# Side-chain edits in a minibinder against an Actinomadura acyl carrier protein

The binder covered a mostly helical surface of an acyl carrier protein from Actinomadura, where exposed hydrophobic side chains lay among charged residues and short loops. The binder, a 91-residue helical protein, met this surface with its second and third helices. All structures and binding effects described here were computed, so each is a prediction and not a measurement.

Target sequence: MQRSMDASQRAQVREIVAEILELDPEEILPASHFREDHGADSMSLIDILGSLEKEFDVSIDETELARMVSLDGVLAVLADAEAA

Starting binder sequence: SEERREELEREFRREFERLREEAKRKIRNPRLRKRFEFLFDMLEEDFEEYLRKMEDEDPEETEREIRRILREARRLLRYFIKEEKKEKENQ

Structure prediction before any mutation:
């Protein structure tokens, strides 16, 4: 069973993403696309990846990067990485 | 025009190949290298999409977007070269 992240962890991820994208956290809908809806570039995606790996002490595999396009995708990747 | 599209495509592909070659020489950490290639491939896909839209969009705007992709690609390379140096220093 994959363990979903708790509400505190989800809020923390949202805050990290919002800070990097220079948005208020409430502007980030779970399914909205960082690039298509919020104008994120590749450097922002790198910053998000690195910040989350550090914060949650995980290493995110290359094959998971395509899923990291929305808040929901990021949370799913982190849940899977945490189980490793 | 078709000729302009072909010129822009050749310019982009030439520069992207140059940047990939530089990455192969300067980014030795396999993990960093794979992340660079993923993001670089993403930028190339963006370019292909803009190239396909060029005749249906404002040509000057499309060219500006493609040049922005080139600038982003150069920034991406510099970032990973810098990260390679940081990992060496943190050993």
């Amino acid at each position: 069973m994959q363990r979903s992240m708790d509400a505190s962890q989800r809020a923390q991820v949202r805050e990290i993403v919002a800070e990097i994208l220079e948005l208020d956290p409430e502007e980030i809908l779970p399914a909205s696309h960082f690039r298509e809806d919020h104008g994120a570039d590749s450097m922002s995606l790198i910053d998000i990846l690195g910040s989350l790996e550090k914060e949650f002490d995980v290493s995110i595999d290359e094959t998971e990067l395509a899923r990291m396009v929305s808040l929901d995708g990021v949370l799913a990747v982190l849940a899977d990485a945490e189980a490793a | 025009s078709e000729e302009r599209r072909e010129e822009l495509e050749r310019e982009f592909r030439r520069e992207f190949e140059r940047l990939r070659e530089e990455a192969k020489r300067k980014i030795r950490n396999p993990r960093l290298r794979k992340r660079f290639e993923f993001l670089f491939d993403m930028l190339e896909e963006d370019f292909e999409e803009y190239l396909r839209k060029m005749e249906d969009e404002d040509p000057e705007e499309t060219e500006r977007e493609i040049r922005r992709i080139l600038r982003e690609a150069r920034r991406l390379l510099r970032y990973f070269i810098k990260e390679e140096k940081k990992e060496k220093e943190n050993q």

Each variant was made from the baseline, the best design up to that point, and compared with it.

## 1. Phe38 to Leu

Binder Phe38, on helix 2, packed against target Leu65 and Ala66. Changing it to Leu was predicted to reduce binding sharply. The variant could not be placed reliably on the target, and the starting design remained the baseline. Leu is also hydrophobic, but it probably lacked the reach and flat face of the ring.

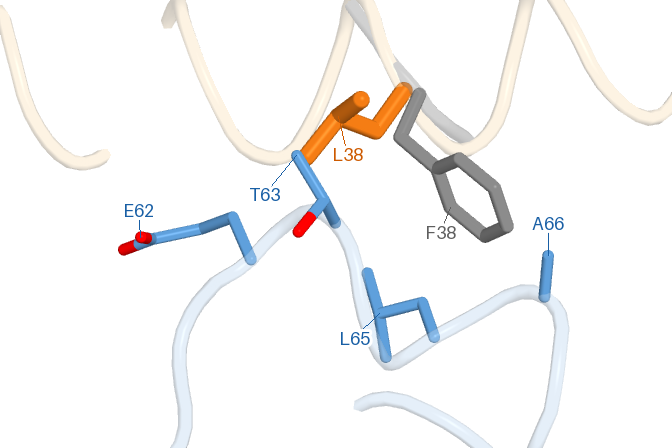
Binder Phe38 to Leu near target Glu62, Thr63, Leu65 and Ala66, with the old side chain gray, the new one orange and target residues blue. Each close-up shows one of several predicted models, with close polar atoms joined by dashes; the description keeps to bonds found in a majority of the models.

## 2. Tyr79 to Ala

Binder Tyr79, on helix 3, lay against target Met43 and Ile46. The modeled effect of Ala here was unfavorable for binding, and the edit was dropped. Ala still touched Met43 but no longer reached Ile46, so the loss probably reflected poorer coverage of this hydrophobic patch.

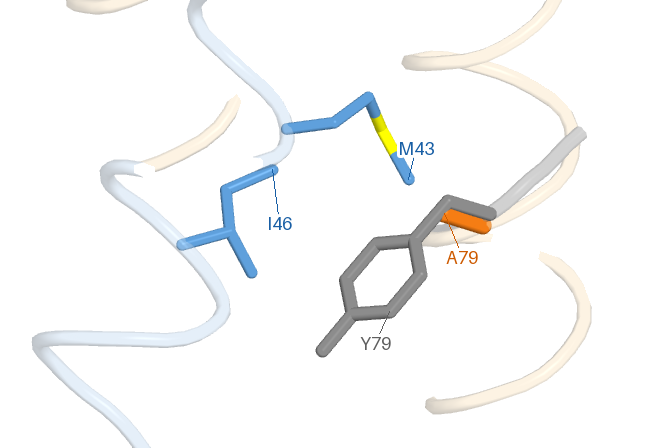
Binder Tyr79 to Ala beside target Met43 and Ile46.

## 3. Glu72 to Asn

Binder Glu72, on helix 3, hydrogen-bonded to target Ser42 and packed against it and Asp41, bringing two negative charges close together. The computed consequence of changing it to Asn was a large gain in complex formation, and this variant became the baseline.

The binder shifted on the target, and Asn72 settled against target Met43. Binder Arg35 left target Leu49 and gained a salt bridge and packing with Glu62. Binder Phe38 moved from target Leu65 to Glu62, while binder Lys34 lost its packing on Glu62. Relief of the charge repulsion plausibly allowed a better overall fit, outweighing the lost hydrogen bonds.

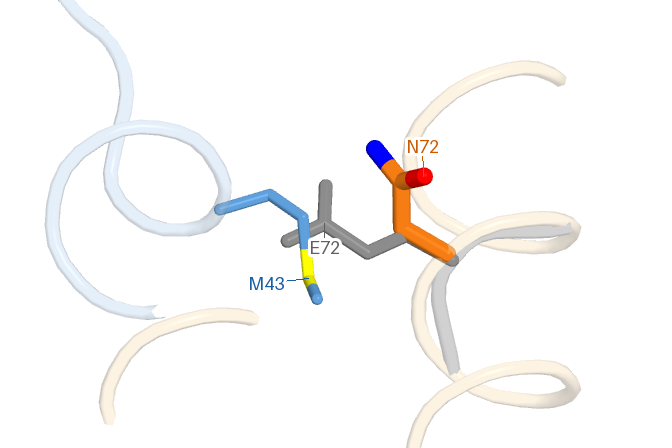
Binder Glu72 to Asn beside target Met43.

## 4. Phe38 to Trp and Leu43 to Met

Binder Phe38 now rested on target Glu62 and Thr63, and binder Leu43, also on helix 2, on target Ser42, Met43 and Ile46. According to the structural model, changing them to Trp and Met greatly decreased binding. No dependable pose emerged, and the pair was discarded. Trp may have been too bulky or Met a poorer fit, but their effects could not be separated.

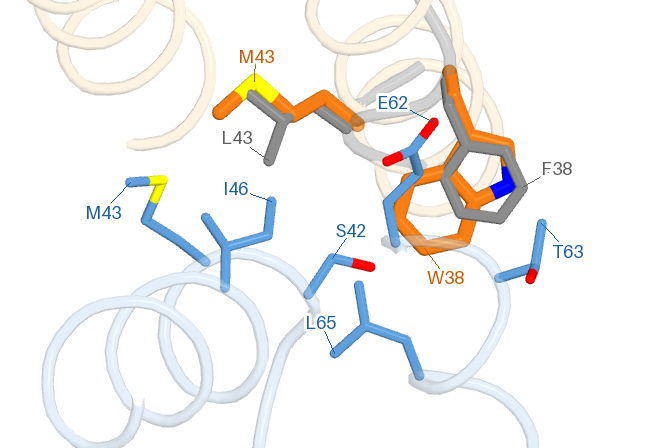
Binder Phe38 to Trp and Leu43 to Met, with target Ser42, Met43, Ile46, Glu62, Thr63 and Leu65.

## 5. Phe38 to Leu and Asn72 to Val

Binder Phe38 contacted target Glu62 and Thr63, and binder Asn72 contacted target Met43. Carrying Leu and Val at these positions, the binder was expected to attach far less firmly. Its placement was uncertain, and neither edit was kept. Leu38 had already been damaging alone, so the result said little about Val72.

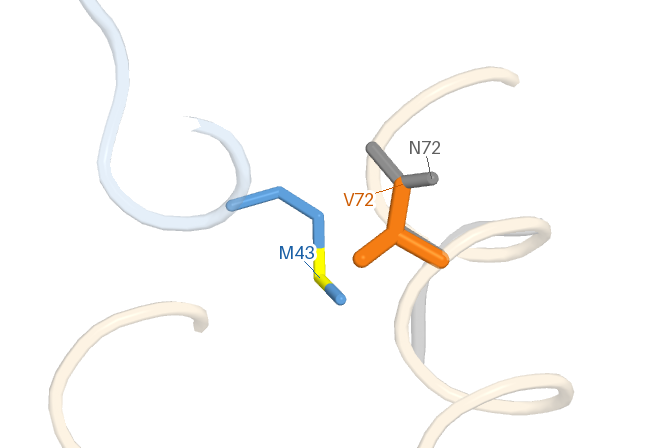
Binder Asn72 to Val, one of the two edits, beside target Met43.

## 6. Leu39 to Met and Ile81 to Leu

Binder Leu39, on helix 2, packed on target Ile46, whereas binder Ile81, on helix 3, had no consistent target contact. With Met39 and Leu81 in place, predicted binding was stronger, and both edits entered the baseline.

Met39 retained target Ile46 and also reached Leu65, while Leu81 remained out of contact. A longer, flexible side chain spanning two hydrophobic residues was a plausible explanation, although neither edit was tested alone.

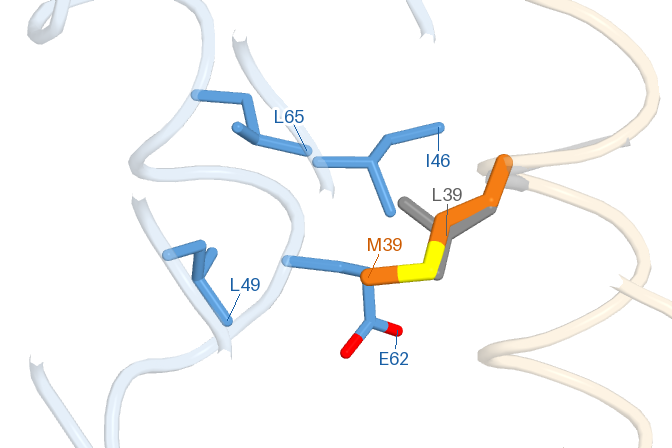
Binder Leu39 to Met among target Ile46, Leu49, Glu62 and Leu65.

## 7. Arg35 to Tyr

Binder Arg35, on helix 2, formed salt bridges with target Glu53 and Glu62 and a hydrogen bond to the backbone of Ile60. Tyr in its place was predicted to reduce binding severely. The variant had no well-defined pose and was set aside. A neutral ring could not form either salt bridge, which probably accounted for much of the loss.

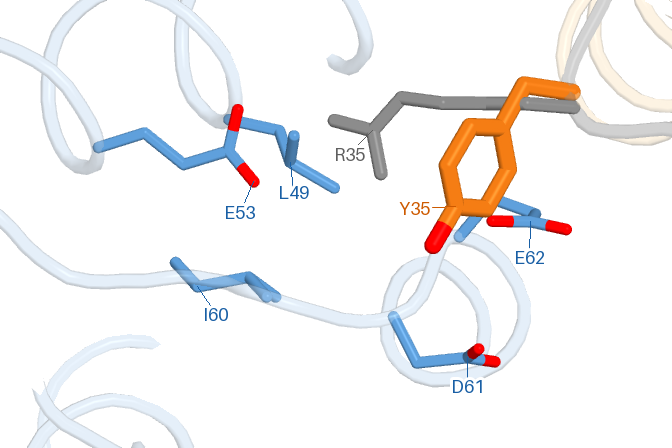
Binder Arg35 to Tyr near target Glu53, Ile60 and Glu62.

## 8. Leu43 to Trp

Binder Leu43 packed against target Ser42 and Met43. The computed effect of Trp here was highly unfavorable for binding. No reliable complex was obtained, and Leu was retained. The large indole ring probably did not fit where helix 2 lay close against the target.

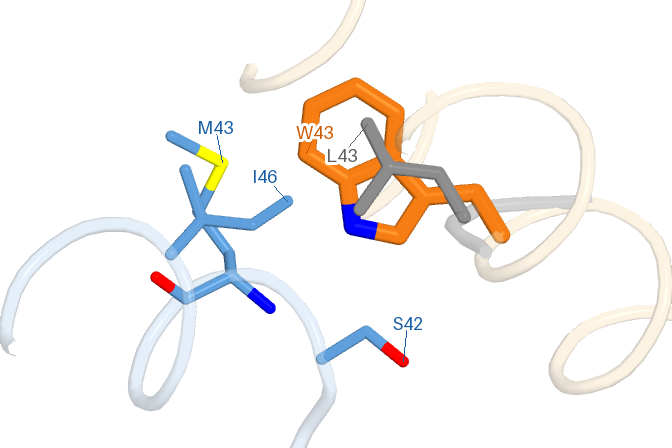
Binder Leu43 to Trp beside target Ser42, Met43 and Ile46.

## 9. Phe38 to Tyr

Binder Phe38 lay on target Glu62 and Thr63. Changing it to Tyr made essentially no difference to modeled complex formation, so the baseline kept Phe. Tyr preserved both contacts and added one with target Leu65. Set against the Leu result, this suggested that the six-membered aromatic ring mattered and that a hydroxyl was merely tolerated.

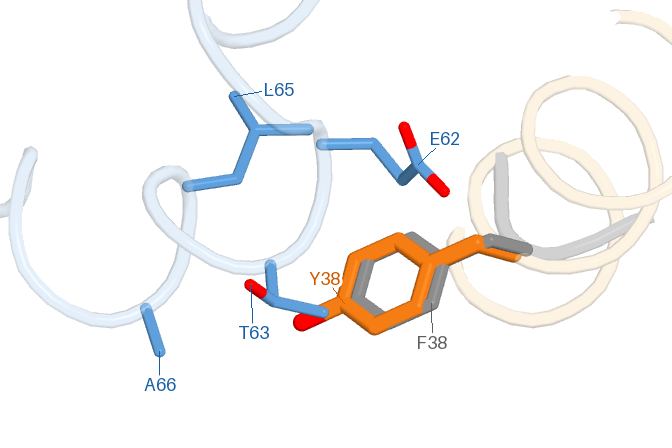
Binder Phe38 to Tyr near target Glu62, Thr63, Leu65 and Ala66.

## 10. Arg52 to Glu and Phe80 to Ile

Neither binder Arg52, on helix 2, nor Phe80, on helix 3, touched the target consistently in the baseline. According to the model, changing them to Glu and Ile left binding about the same, and the edits were not adopted. Both new residues stayed clear of the target, which likely explained the tolerance. Binder Met39 gained a contact with target Leu49 without evident benefit.

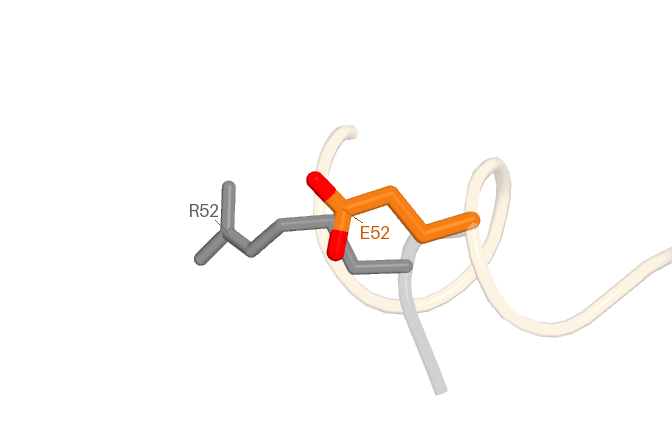
Binder Arg52 to Glu, with no target residue near enough to draw.

## 11. Arg35 to His and Arg75 to Tyr

Binder Arg35 bridged target Glu53 and Glu62, while binder Arg75, on helix 3, paired with target Asp47 and packed on Met43. Carrying His35 and Tyr75, the binder was predicted to attach much less firmly. It found no convincing pose, and the baseline stood. Losing two positive charges that faced acidic residues was the likely cause, but the share of each was unknown.

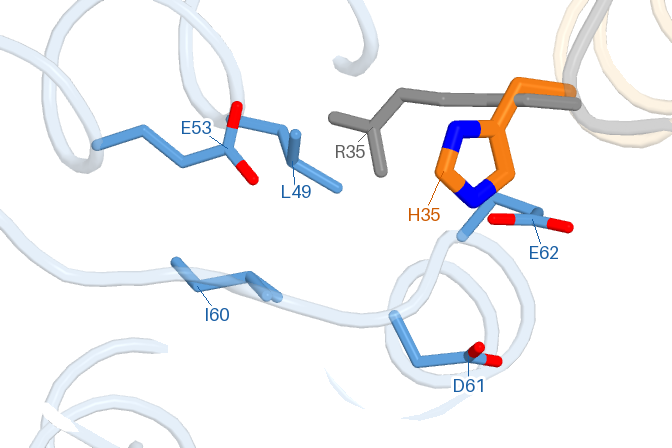
Binder Arg35 to His, one of the two edits, near target Glu53, Ile60 and Glu62.

## 12. Leu8 to Ala

Binder Leu8, on helix 1, made no lasting contact with the target. With Ala in place, computed binding was about the same as for the baseline, which kept Leu. Ala made no contact either, consistent with a position outside the interface.

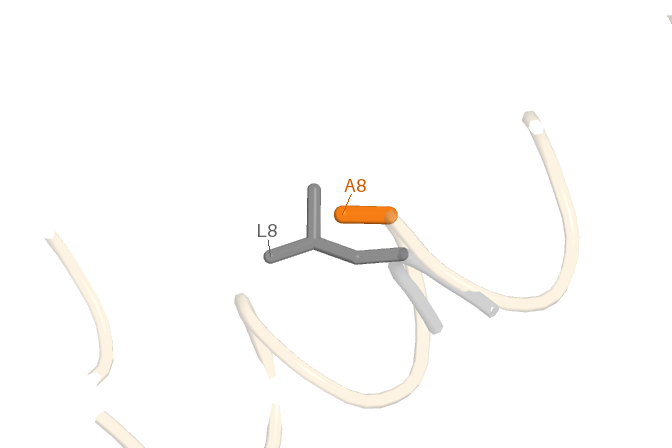
Binder Leu8 to Ala, with no target residue within drawing range.

## 13. Arg35 to Glu and Asp46 to Asn

Binder Arg35 paired with target Glu53 and Glu62. Binder Asp46, on helix 2, formed a salt bridge with the target's own Arg35 and hydrogen bonds with target Ser42, despite lying near target Asp41. Changing the two binder residues to Glu and Asn was predicted to reduce binding drastically. The pose was unresolved, and both edits were dropped. Glu35 would have faced two like charges and Asn46 could not form a salt bridge, so either may have contributed.

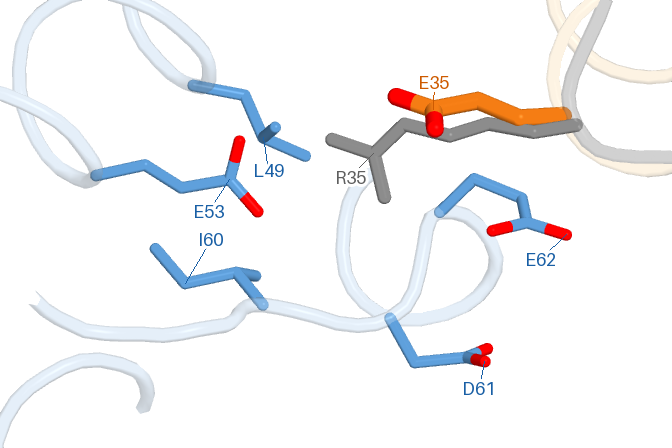
Binder Arg35 to Glu, one of the two edits, near target Glu53, Asp61 and Glu62.

## 14. Met39 to Ile

Binder Met39 spanned target Ile46 and Leu65. The modeled effect of Ile here was strongly unfavorable for binding. The variant could not be positioned with confidence, and Met stayed. Because Leu had supported a complex, shape seemed to matter beyond hydrophobicity: Ile branches next to the backbone and may have fitted poorly.

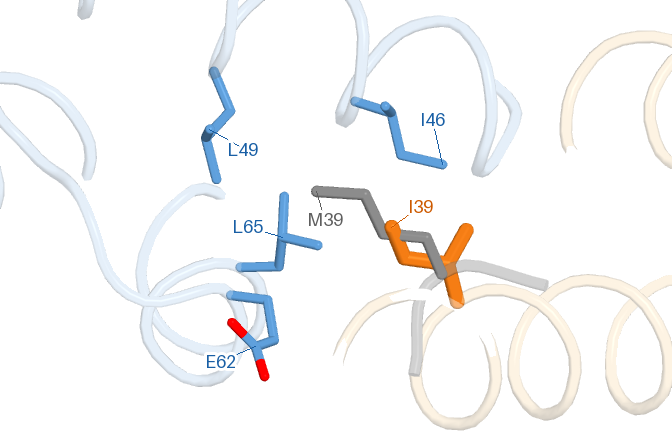
Binder Met39 to Ile among target Ile46, Leu49, Glu62 and Leu65.

## 15. Arg35 to His

Binder Arg35, which linked target Glu53, Glu62 and the Ile60 backbone, was changed to His alone. The predicted consequence for complex formation was a large loss. No dependable pose remained, and Arg was kept. His is shorter and mostly uncharged at neutral pH, so it probably could not sustain this network. This edit alone could have explained the outcome of variant 11.

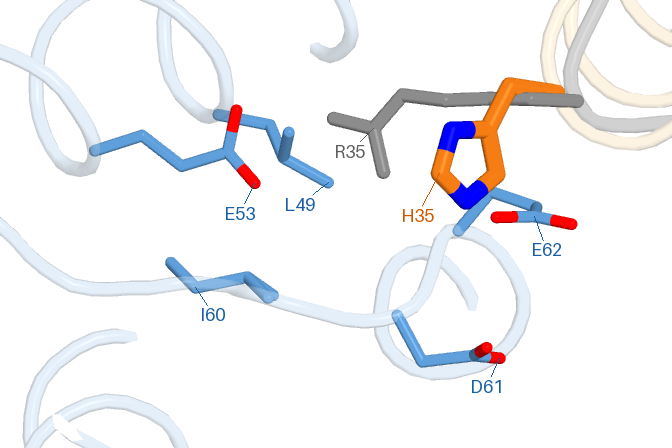
Binder Arg35 to His near target Glu53, Ile60 and Glu62.

## 16. Lys34 to Trp and Arg35 to Lys

Binder Lys34, on helix 2, only grazed target Glu62, while binder Arg35 engaged both it and Glu53. According to the model, Trp34 and Lys35 together decreased binding greatly. The placement was unreliable, and neither was carried forward. Lys kept the charge but lacked the broad guanidinium group that can serve several partners at once, although the bulk of Trp34 could also have been responsible.

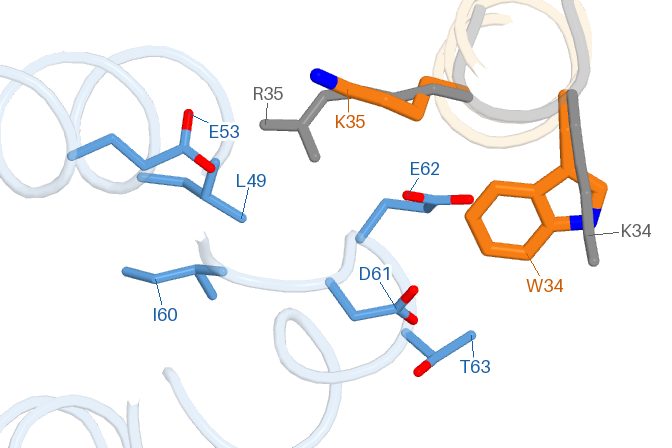
Binder Lys34 to Trp and Arg35 to Lys near target Glu53, Ile60, Glu62 and Thr63.

## 17. Asp46 to Tyr and Leu76 to Tyr

Binder Asp46 engaged target Arg35 and Ser42, and binder Leu76, on helix 3, lightly brushed target Met43 and Ile46. Carrying Tyr at both positions, the binder was expected to attach far less firmly. No clear pose was found, and the variant was discarded. The lost salt bridge or crowding by either ring could have been the cause.

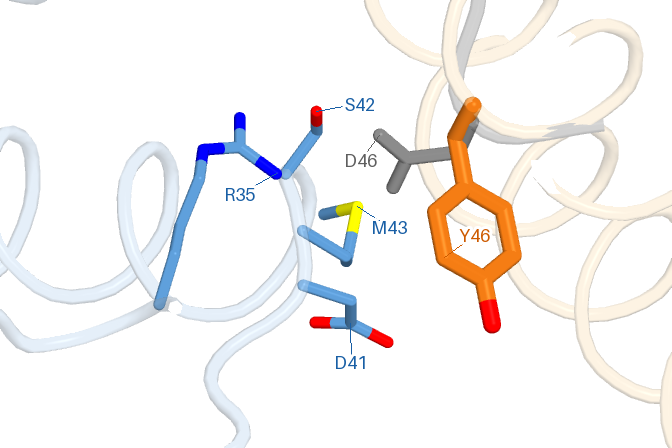
Binder Asp46 to Tyr, one of the two edits, near target Arg35, Asp41, Ser42 and Met43.

## 18. Arg31 to Glu and Asp46 to Ala

Binder Arg31, on helix 2, no longer had a stable target contact, whereas binder Asp46 held target Arg35 and Ser42. With Glu31 and Ala46 in place, predicted binding was much weaker. The complex was poorly defined, and the baseline was unchanged. Losing the polar contacts of Asp46 was the more direct explanation, but added negative charge near an acidic surface may also have counted.

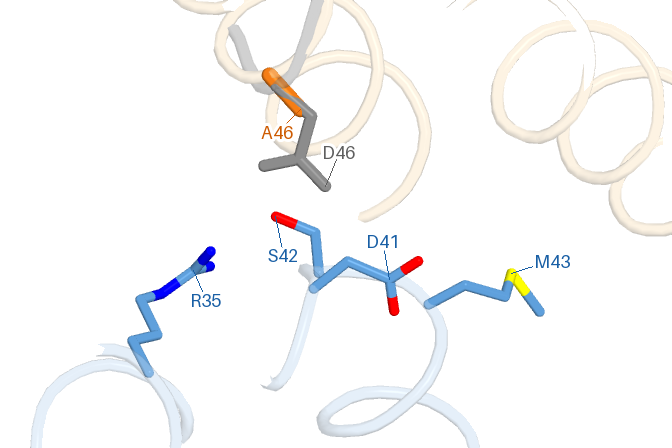
Binder Asp46 to Ala, one of the two edits, near target Arg35, Asp41, Ser42 and Met43.

## 19. Arg35 to His and Met39 to Ile

Binder Arg35 paired with target Glu53 and Glu62, and binder Met39 packed on target Ile46 and Leu65. Changing them to His and Ile was predicted to reduce binding heavily. The variant lacked a credible pose and was not kept. Each edit had been damaging alone, and neither appeared to compensate for the other.

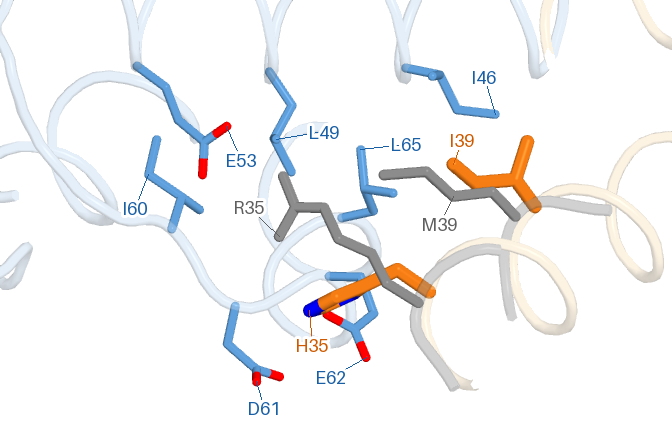
Binder Arg35 to His and Met39 to Ile near target Ile46, Glu53, Ile60, Glu62 and Leu65.

## What the predictions favored

The best design was variant 6, carrying Leu39 to Met, Glu72 to Asn and Ile81 to Leu. Its interface was modeled with confidence, and its predicted binding was far better than that of the starting design.

Final binder sequence: SEERREELEREFRREFERLREEAKRKIRNPRLRKRFEFMFDMLEEDFEEYLRKMEDEDPEETEREIRRILRNARRLLRYFLKEEKKEKENQ

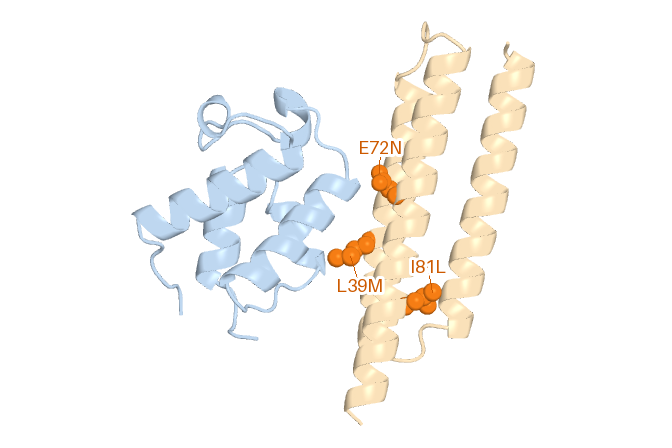
The final complex, with the target pale blue, the binder pale orange and side chains that differ from the start as orange spheres.

Binder helix 2 carried most of the interface. The predictions favored Arg at position 35 to join target Glu53, Glu62 and the Ile60 backbone, and Phe or Tyr at 38 over target Glu62 and Thr63. They favored Met at 39 across target Ile46 and Leu65, and Leu at 43 against target Ser42 and Met43. Binder Met42, which was never edited, packed on target Ser42 and Leu65. Asp at 46 appeared to suit target Arg35 and Ser42, although it was changed only alongside other residues.

On binder helix 3, the predictions favored neutral Asn at 72 beside target Met43. Arg75 paired with target Asp47 but was not tested alone. Tyr at 79 was preferred to Ala in the starting pose, though it was not among the final contacts.

The models argued against Glu at binder position 72, near target Asp41, and against replacing binder Arg35. They also disfavored Leu at 38, Ile at 39 and Trp at 43, which suggested that this surface required hydrophobic side chains of the right shape as well as complementary charges.